The target is a cupin type-2 domain-containing protein, or possibly one domain of it. Its site is a patch of strand and loop residues flanked by charged side chains, and the binder is a 73-residue helical miniprotein.

Target sequence: MEQERRRIRMPNKEVFPKGSQAVANFTGAAFVNMLVPDGSGTYNCQVYDVIFEPGCRNDWHSHPGGQILLCTDGIGYYQEKDQPARRLQRGDVVEIPPQVEHWHGAAPDSSFTHIGISPNTRKGGATWLLPVTDEEYQQATGGNNHV

Starting binder: PKDVRNYTPAEREVYRRALIRLQAIYQKRGASPEGLRRMRAALQEYVDAGEIESPEQAEHTLERFLANVGQPT

Predicted complex (target, then binder):
Amino acid sequence: MEQERRRIRMPNKEVFPKGSQAVANFTGAAFVNMLVPDGSGTYNCQVYDVIFEPGCRNDWHSHPGGQILLCTDGIGYYQEKDQPARRLQRGDVVEIPPQVEHWHGAAPDSSFTHIGISPNTRKGGATWLLPVTDEEYQQATGGNNHV
Amino acid sequence: PKDVRNYTPAEREVYRRALIRLQAIYQKRGASPEGLRRMRAALQEYVDAGEIESPEQAEHTLERFLANVGQPT
């Protein structure tokens, strides 16, 4: 009976409770937990935890104040417009400059979880553009990062 | 309304450029989030109705739409 190691191989991977399912700006299912909504304007910064189901990604978008991703679980992809995609995993940090058009989301065969930080919120919210098409997504993720 | 995922390259470019311009208008004028959603819906109807087959038509379509959005309704 080799069950003791197997009992602990799947620790509770949620750092924060799963949030509400996003109703717009995603292809597939994603869940957003707004950790710091900054309703009072104290911080000029929002902090949120996002869980993407496999194949799920947000639309092309930009942030006037920039965005930071702290990847905490699973495998994801991040792509700036006109650039190759970058594969993301636990421990990766993405600093997204203001006004850079990009998307991010889960790999086709893995969920993906990150903390998101929207700094400089006085500059306005995200500019949501078009959905990432299946063709764009497959081109970004189909190369498989074997290296 | 069409699924934007099925837009032609010309339609996607018109829609993308217009979304950037609408967001800029929204930020400058202080339009509500609901106002922005309504303007995005009107934009999609305009693109869906347009017979956009080229980048040149995309530019003309965008300018016509933005001229209408600049008017109070």

All structures and outcomes here are computed, with each change judged by how a model rates the predicted interface, and none is measured.

Initially, the binder's first helix lies along target T127, L129 and L130, forming salt bridges to target E101 and E136. Its N-terminal loop touches target T27 and P131, and its second helix reaches target W128. Each mutant is compared with the parent sequence, the best design up to that point. Replaced residues always belong to the binder.

P1→M/R29→H/N68→R changes residues in the N-terminal loop, first helix and third helix, none in steady contact with the target. Predicted binding is reduced. The model cannot place this mutant reliably, and the parent's contacts do not explain why.

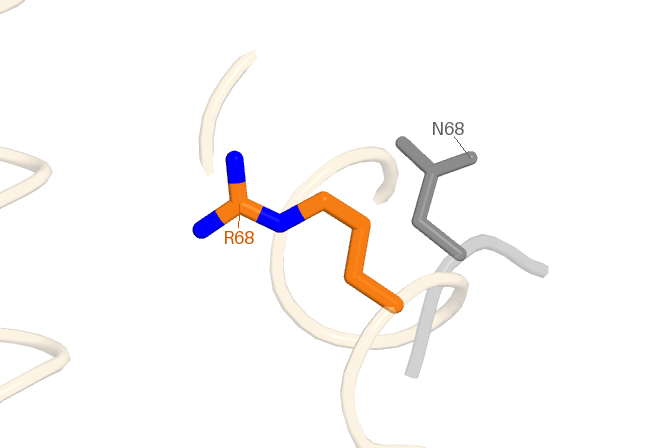
N68→R, with the old side chain gray and the new one orange; target residues, blue in close-ups, are too distant to appear. Dashes in these pictures mark polar contacts in a single prediction; a bond that most other predictions lack is treated as absent in the text.

In V4→A/R12→S/L19→T, the original valine rests on target P131, the arginine on target L130 while pairing with E136, and the leucine on target L129. Predicted affinity falls sharply. No dependable binding mode emerges, plausibly because the smaller side chains give up both nonpolar surface and a charge pair.

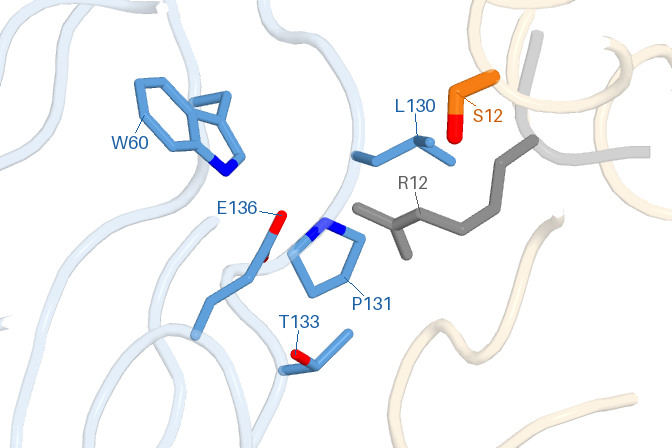
R12→S beside target L130, P131 and E136.

R12→M/R16→M/R40→T replaces the arginines paired with target E136 and E101, along with second-helix R40, which lies against target W128 and hydrogen-bonds to its backbone. The combination is predicted to be strongly deleterious. The binder's position becomes uncertain; methionine offers a long nonpolar chain but cannot form either salt bridge.

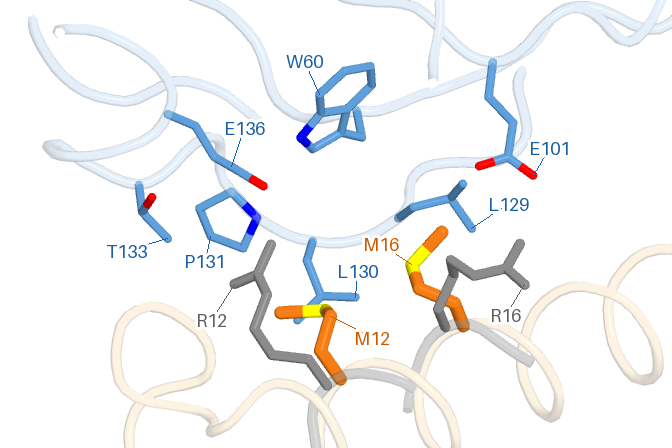
R12→M/R16→M, superposed on the parent, near target E101, L130 and E136.

V4→L/R12→N/R40→Q alters the contacts with target P131, L130, E136 and W128. By the model, this mutant is much less likely to bind, and it has no settled orientation. The shorter, neutral amides probably substitute poorly for arginine, although the leucine may also contribute.

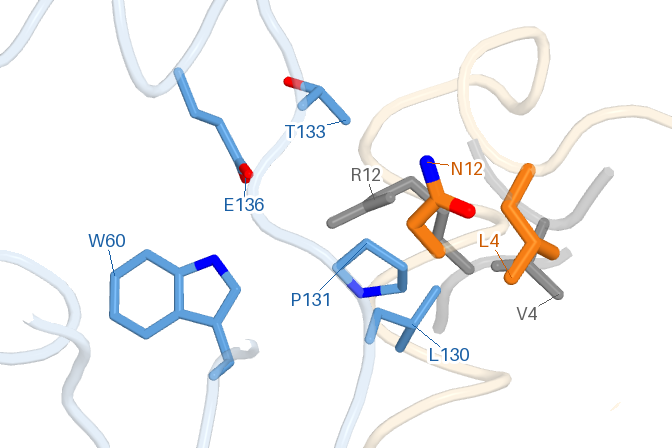
V4→L/R12→N, superposed on the parent, near target L130, P131 and E136.

Y7→L/L19→K changes a loop tyrosine that grazes target L130 and the first-helix leucine on target L129. Predicted binding is greatly improved, and the mutant becomes the parent sequence. L7 still only grazes target L130, while K19 keeps the packing on target L129 and adds a hydrogen bond to its backbone.

The binder's C-terminal end also engages: the backbone of N68 bonds to target N25, that of Q71 bonds to target W128, and P72 meets target V32. Meanwhile, binder Y15 and R16 stop packing on target L130, and R40 loses its hydrogen bond. The gain may reflect this broader reseating as much as lysine's combination of a nonpolar stem and a polar tip.

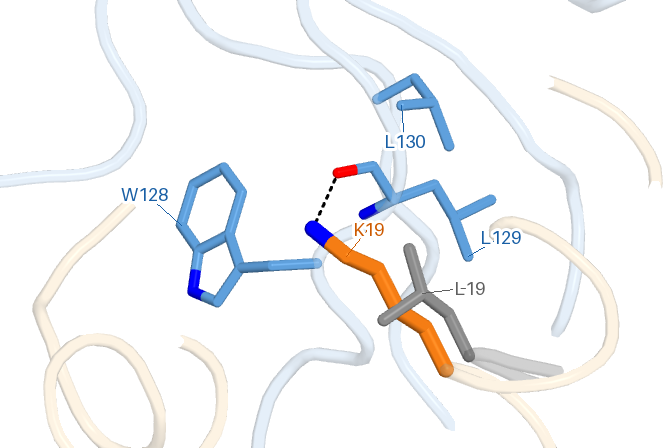
L19→K beside target W128, L129 and L130.

V4→N/L7→F/Q23→M involves the valine now against target L130 and P131, the leucine near target L130, and a first-helix glutamine on target T127. Predicted affinity drops steeply. With no reliable complex to inspect, one possible cause is the polar asparagine facing a nonpolar patch.

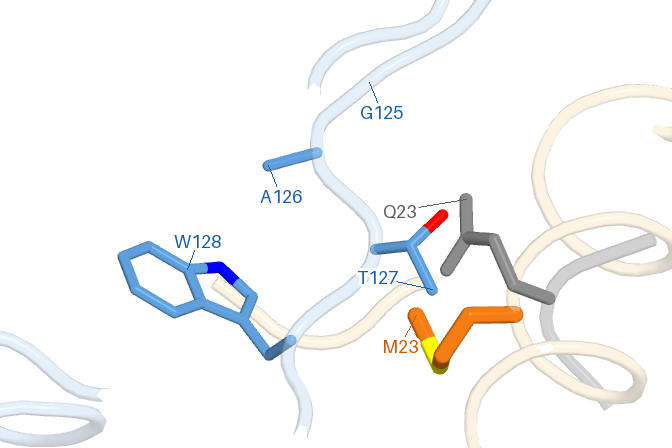
Q23→M, superposed on the parent, near target A126, T127 and W128.

In R5→V/N68→Y, the loop arginine lightly touches target F26 and P131, and the asparagine sits against target A24 and N25. The pair is predicted to be highly deleterious, leaving the binder without a defined placement. A rigid aromatic ring may fit poorly against this target loop, but its effect cannot be separated from the loss of R5.

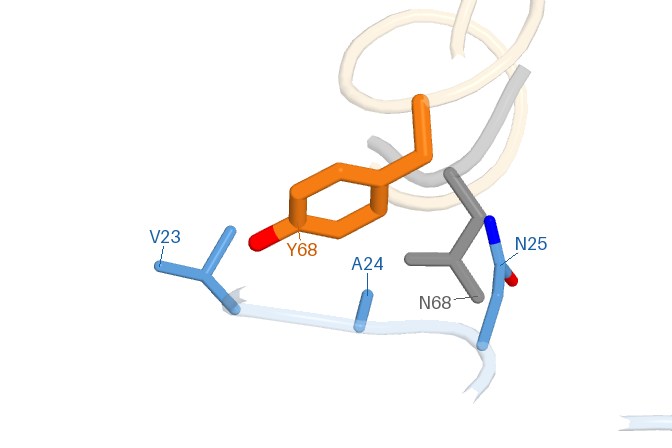
N68→Y beside target V23, A24 and N25.

R5→I/R16→Y/Q27→D replaces the same loop arginine, the arginine that pairs with target E101 and covers L129, and a first-helix glutamine bonded to the backbone of target K123. Predicted binding is much reduced, and the docking is unreliable. Tyrosine would relieve the like-charge proximity to target K81, but apparently this does not offset the other losses, including the salt bridge.

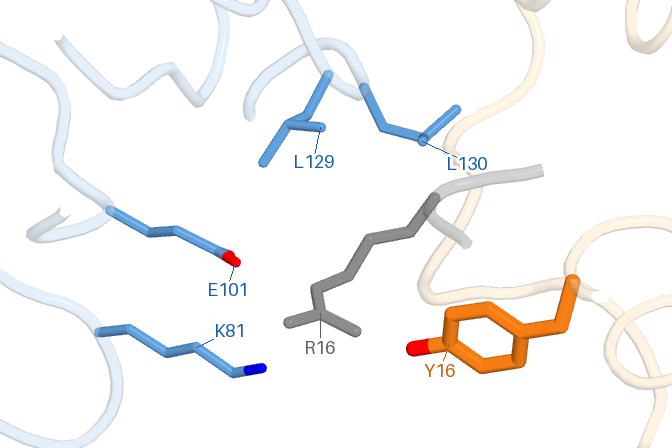
R16→Y, superposed on the parent, near target K81, E101 and L129.

K19→Y/T73→M changes the lysine on target L129 and the C-terminal threonine, which nestles against target H63 and W128 and hydrogen-bonds to target Y48, Q67 and, through its backbone, N58. The model finds this mutant far less likely to bind and gives it no consistent position. Methionine lacks threonine's hydroxyl, and either larger side chain could crowd the interface.

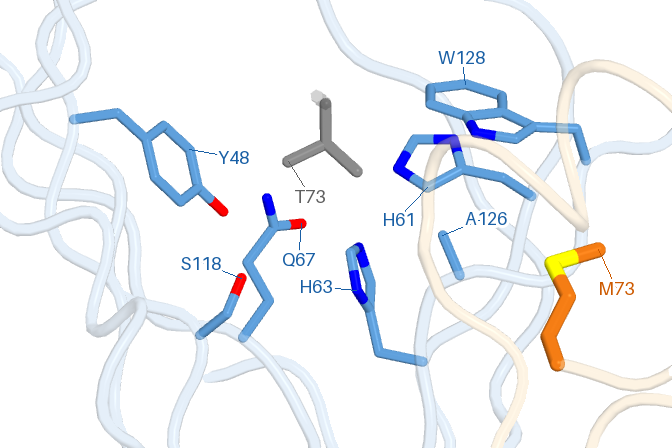
T73→M, superposed on the parent, among target Y48, H63, Q67 and W128.

K19→A/R64→Y/N68→R replaces the lysine on target L129, a third-helix arginine without steady contacts, and the asparagine at target A24 and N25. Predicted affinity rises, and all three replacements enter the parent sequence. R68 retains the backbone bond to target N25 and adds a side-chain bond to it, packs against target W128, pairs with target D59 and bonds to the backbone of target L129. A19 and Y64 make only glancing contacts, while binder Y15 settles onto target L129 and L130.

Arginine's reach and charge probably suit this mixed aromatic and acidic surface, and the small alanine may leave it room. The same N68→R accompanied a predicted loss in the first mutant, so its value appears to depend on the surrounding sequence.

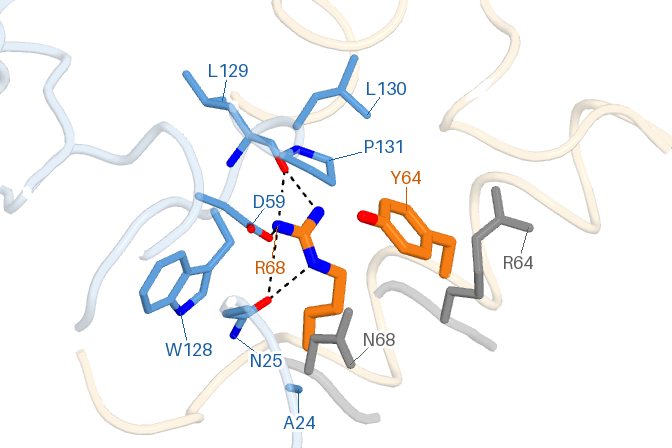
R64→Y/N68→R near target N25, D59, W128 and L129.

In R12→M/A19→L, the arginine covers target L130, bonds to the backbone of target P131 and pairs with target E136, whereas the alanine only skims target T127 to L129. Predicted binding is markedly reduced. M12 keeps only the nonpolar contact. L19 packs on target L129 and L130, but binder Y15 leaves target L129, and R68 loses its salt bridge and side-chain bond to target N25. Added packing seems unable to repay these polar losses, and the leucine may displace its neighbors.

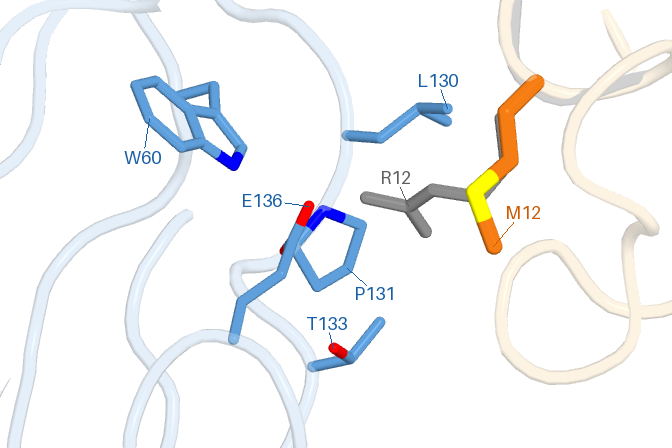
R12→M beside target L130, P131 and E136.

R5→E/Y15→F reverses a charge at the edge of target P131 and removes the hydroxyl from the ring lying on target L129 and L130. These replacements are predicted to be strongly deleterious. F15 preserves the packing and E5 makes no steady contact, yet binder R68 loses its side-chain links to target N25, D59 and L129. The effect therefore seems indirect, and either replacement could be responsible.

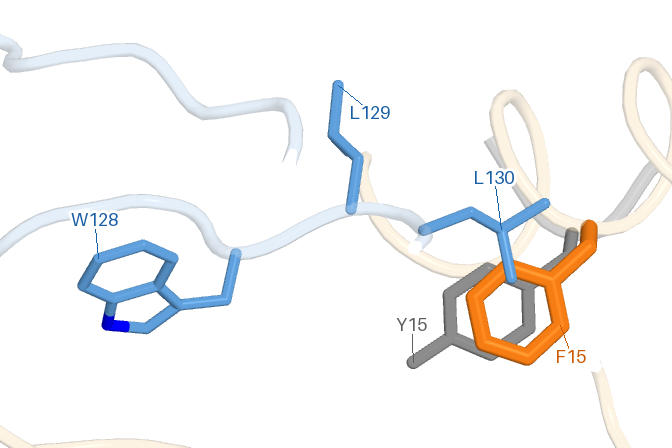
Y15→F beside target W128, L129 and L130.

R12→N/R16→K/R68→I alters the arginines paired with target E136, E101 and D59, respectively. Predicted affinity falls far below the parent's, with no credible arrangement of the complex. Only lysine retains the charge, and isoleucine cannot reproduce the side-chain hydrogen bonds of R68.

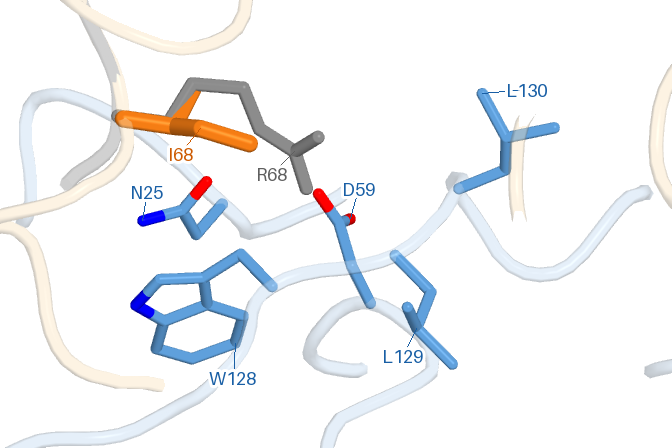
R68→I, superposed on the parent, near target N25, D59 and W128.

R5→A/Y15→F/Q71→S changes the arginine near target P131, the tyrosine on target L129 and L130, and a C-terminal loop glutamine brushing target V23 to N25 and W128. Binding is much less likely, by the model, and the placement is unresolved. Both mutants carrying F15 fare poorly, but both also lack R5, so a role for the hydroxyl remains unproven.

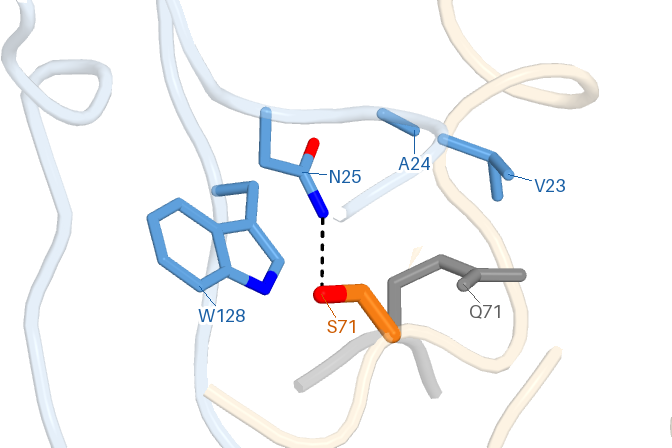
Q71→S near target V23, A24, N25 and W128.

V4→M/Q71→I replaces the valine on target L130 and the same lightly contacting glutamine. Predicted binding is greatly reduced. The model finds no trustworthy fit, and these modest parent contacts do not account for so large an effect.

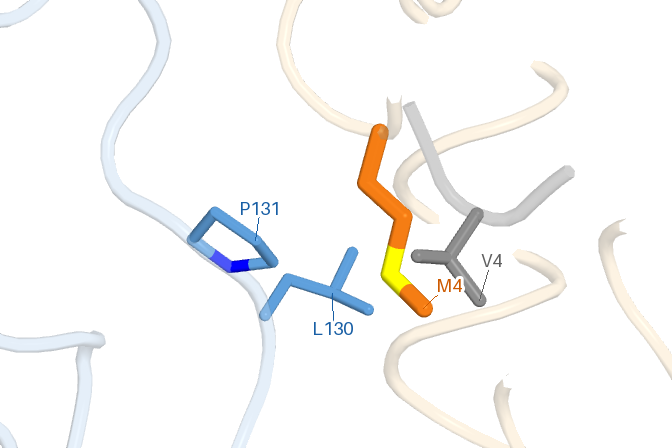
V4→M beside target L130 and P131.

R38→A/E63→R/G70→D changes residues in the second helix, third helix and C-terminal loop, all without steady target contacts. The set is predicted to be beneficial and is carried into the parent sequence. The new residues likewise make no steady contact, although binder Q71 now packs on target A24 and T73 loses its bond to target Q67. The contacts offer little explanation; a shift in the binder's own conformation is possible.

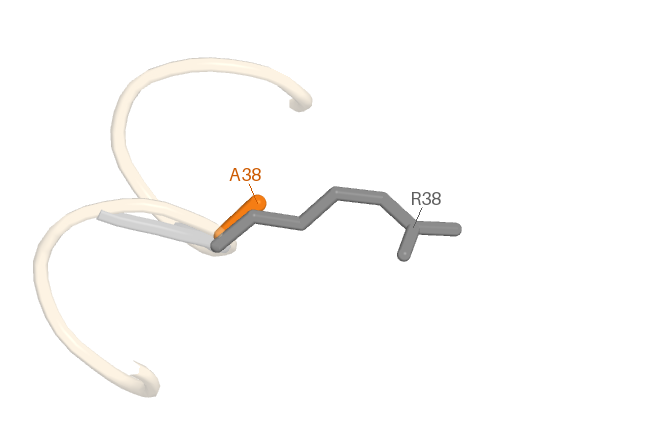
R38→A, with no target residue near enough to be drawn.

In Y15→L/Q23→F/T73→L, the original residues lie on target L129 and L130, on target T127, and among target Y48, H63 and W128, respectively. Predicted affinity falls substantially. F23 spreads over target A126 to W128, but L15 loses target L129 and L73 loses target H63. Binder V4 and R16 also shed packing, despite new hydrogen bonds from R5 and R68. A broader contact at one position apparently cannot compensate for a poorer fit elsewhere.

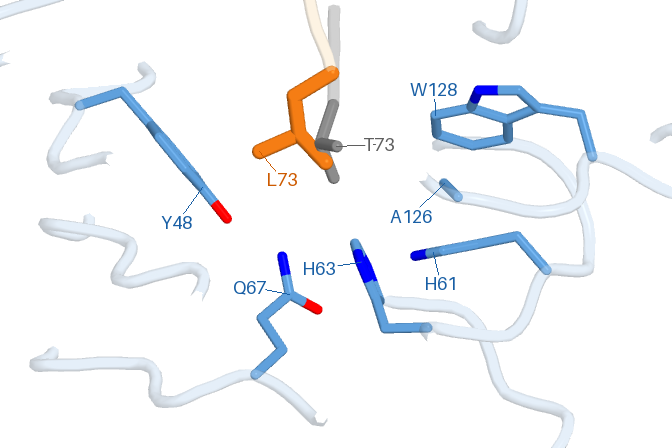
T73→L among target Y48, H63, Q67 and W128.

The best design carries Y7→L/L19→A/R38→A/E63→R/R64→Y/N68→R/G70→D. Its interface is modelled with confidence, and its predicted binding is greatly improved over the start.

Final binder: PKDVRNLTPAEREVYRRAAIRLQAIYQKRGASPEGLRAMRAALQEYVDAGEIESPEQAEHTLRYFLARVDQPT

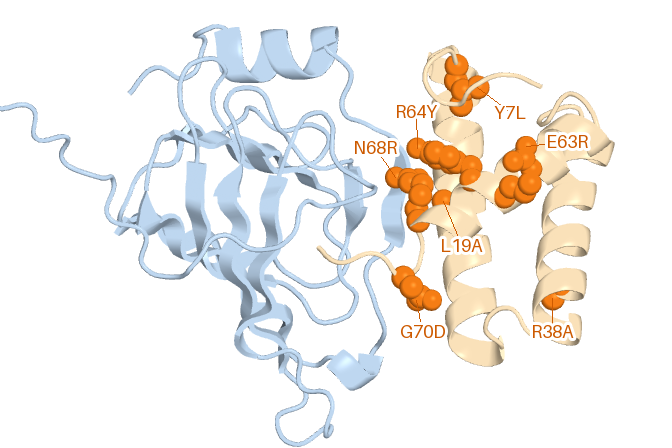
The final complex, with the target pale blue, the binder pale orange, and side chains that differ from the start as orange spheres.

The predictions favor a binder that covers the target's T127 to L130 strand and pairs with the acidic residues around it. Arginines at binder positions 12, 16 and 68 meet target E136, E101 and D59 while also packing against the surface, and R68 adds hydrogen bonds to target N25 and L129. Compact nonpolar residues at 4 and 7 and tyrosine at 15 cover target L130, with the tyrosine extending to L129. Glutamines at 23 and 71 rest on target T127 and A24, and a small polar threonine at 73 fits among target Y48, H63 and W128. With R68 in place, a small residue at 19 appears suitable.

The predictions disfavor neutralizing the interface arginines, replacing R5 despite its slight contact, and trading the C-terminal polar residues for hydrophobic ones. Every mutant combines several replacements, so these preferences are inferences rather than isolated effects.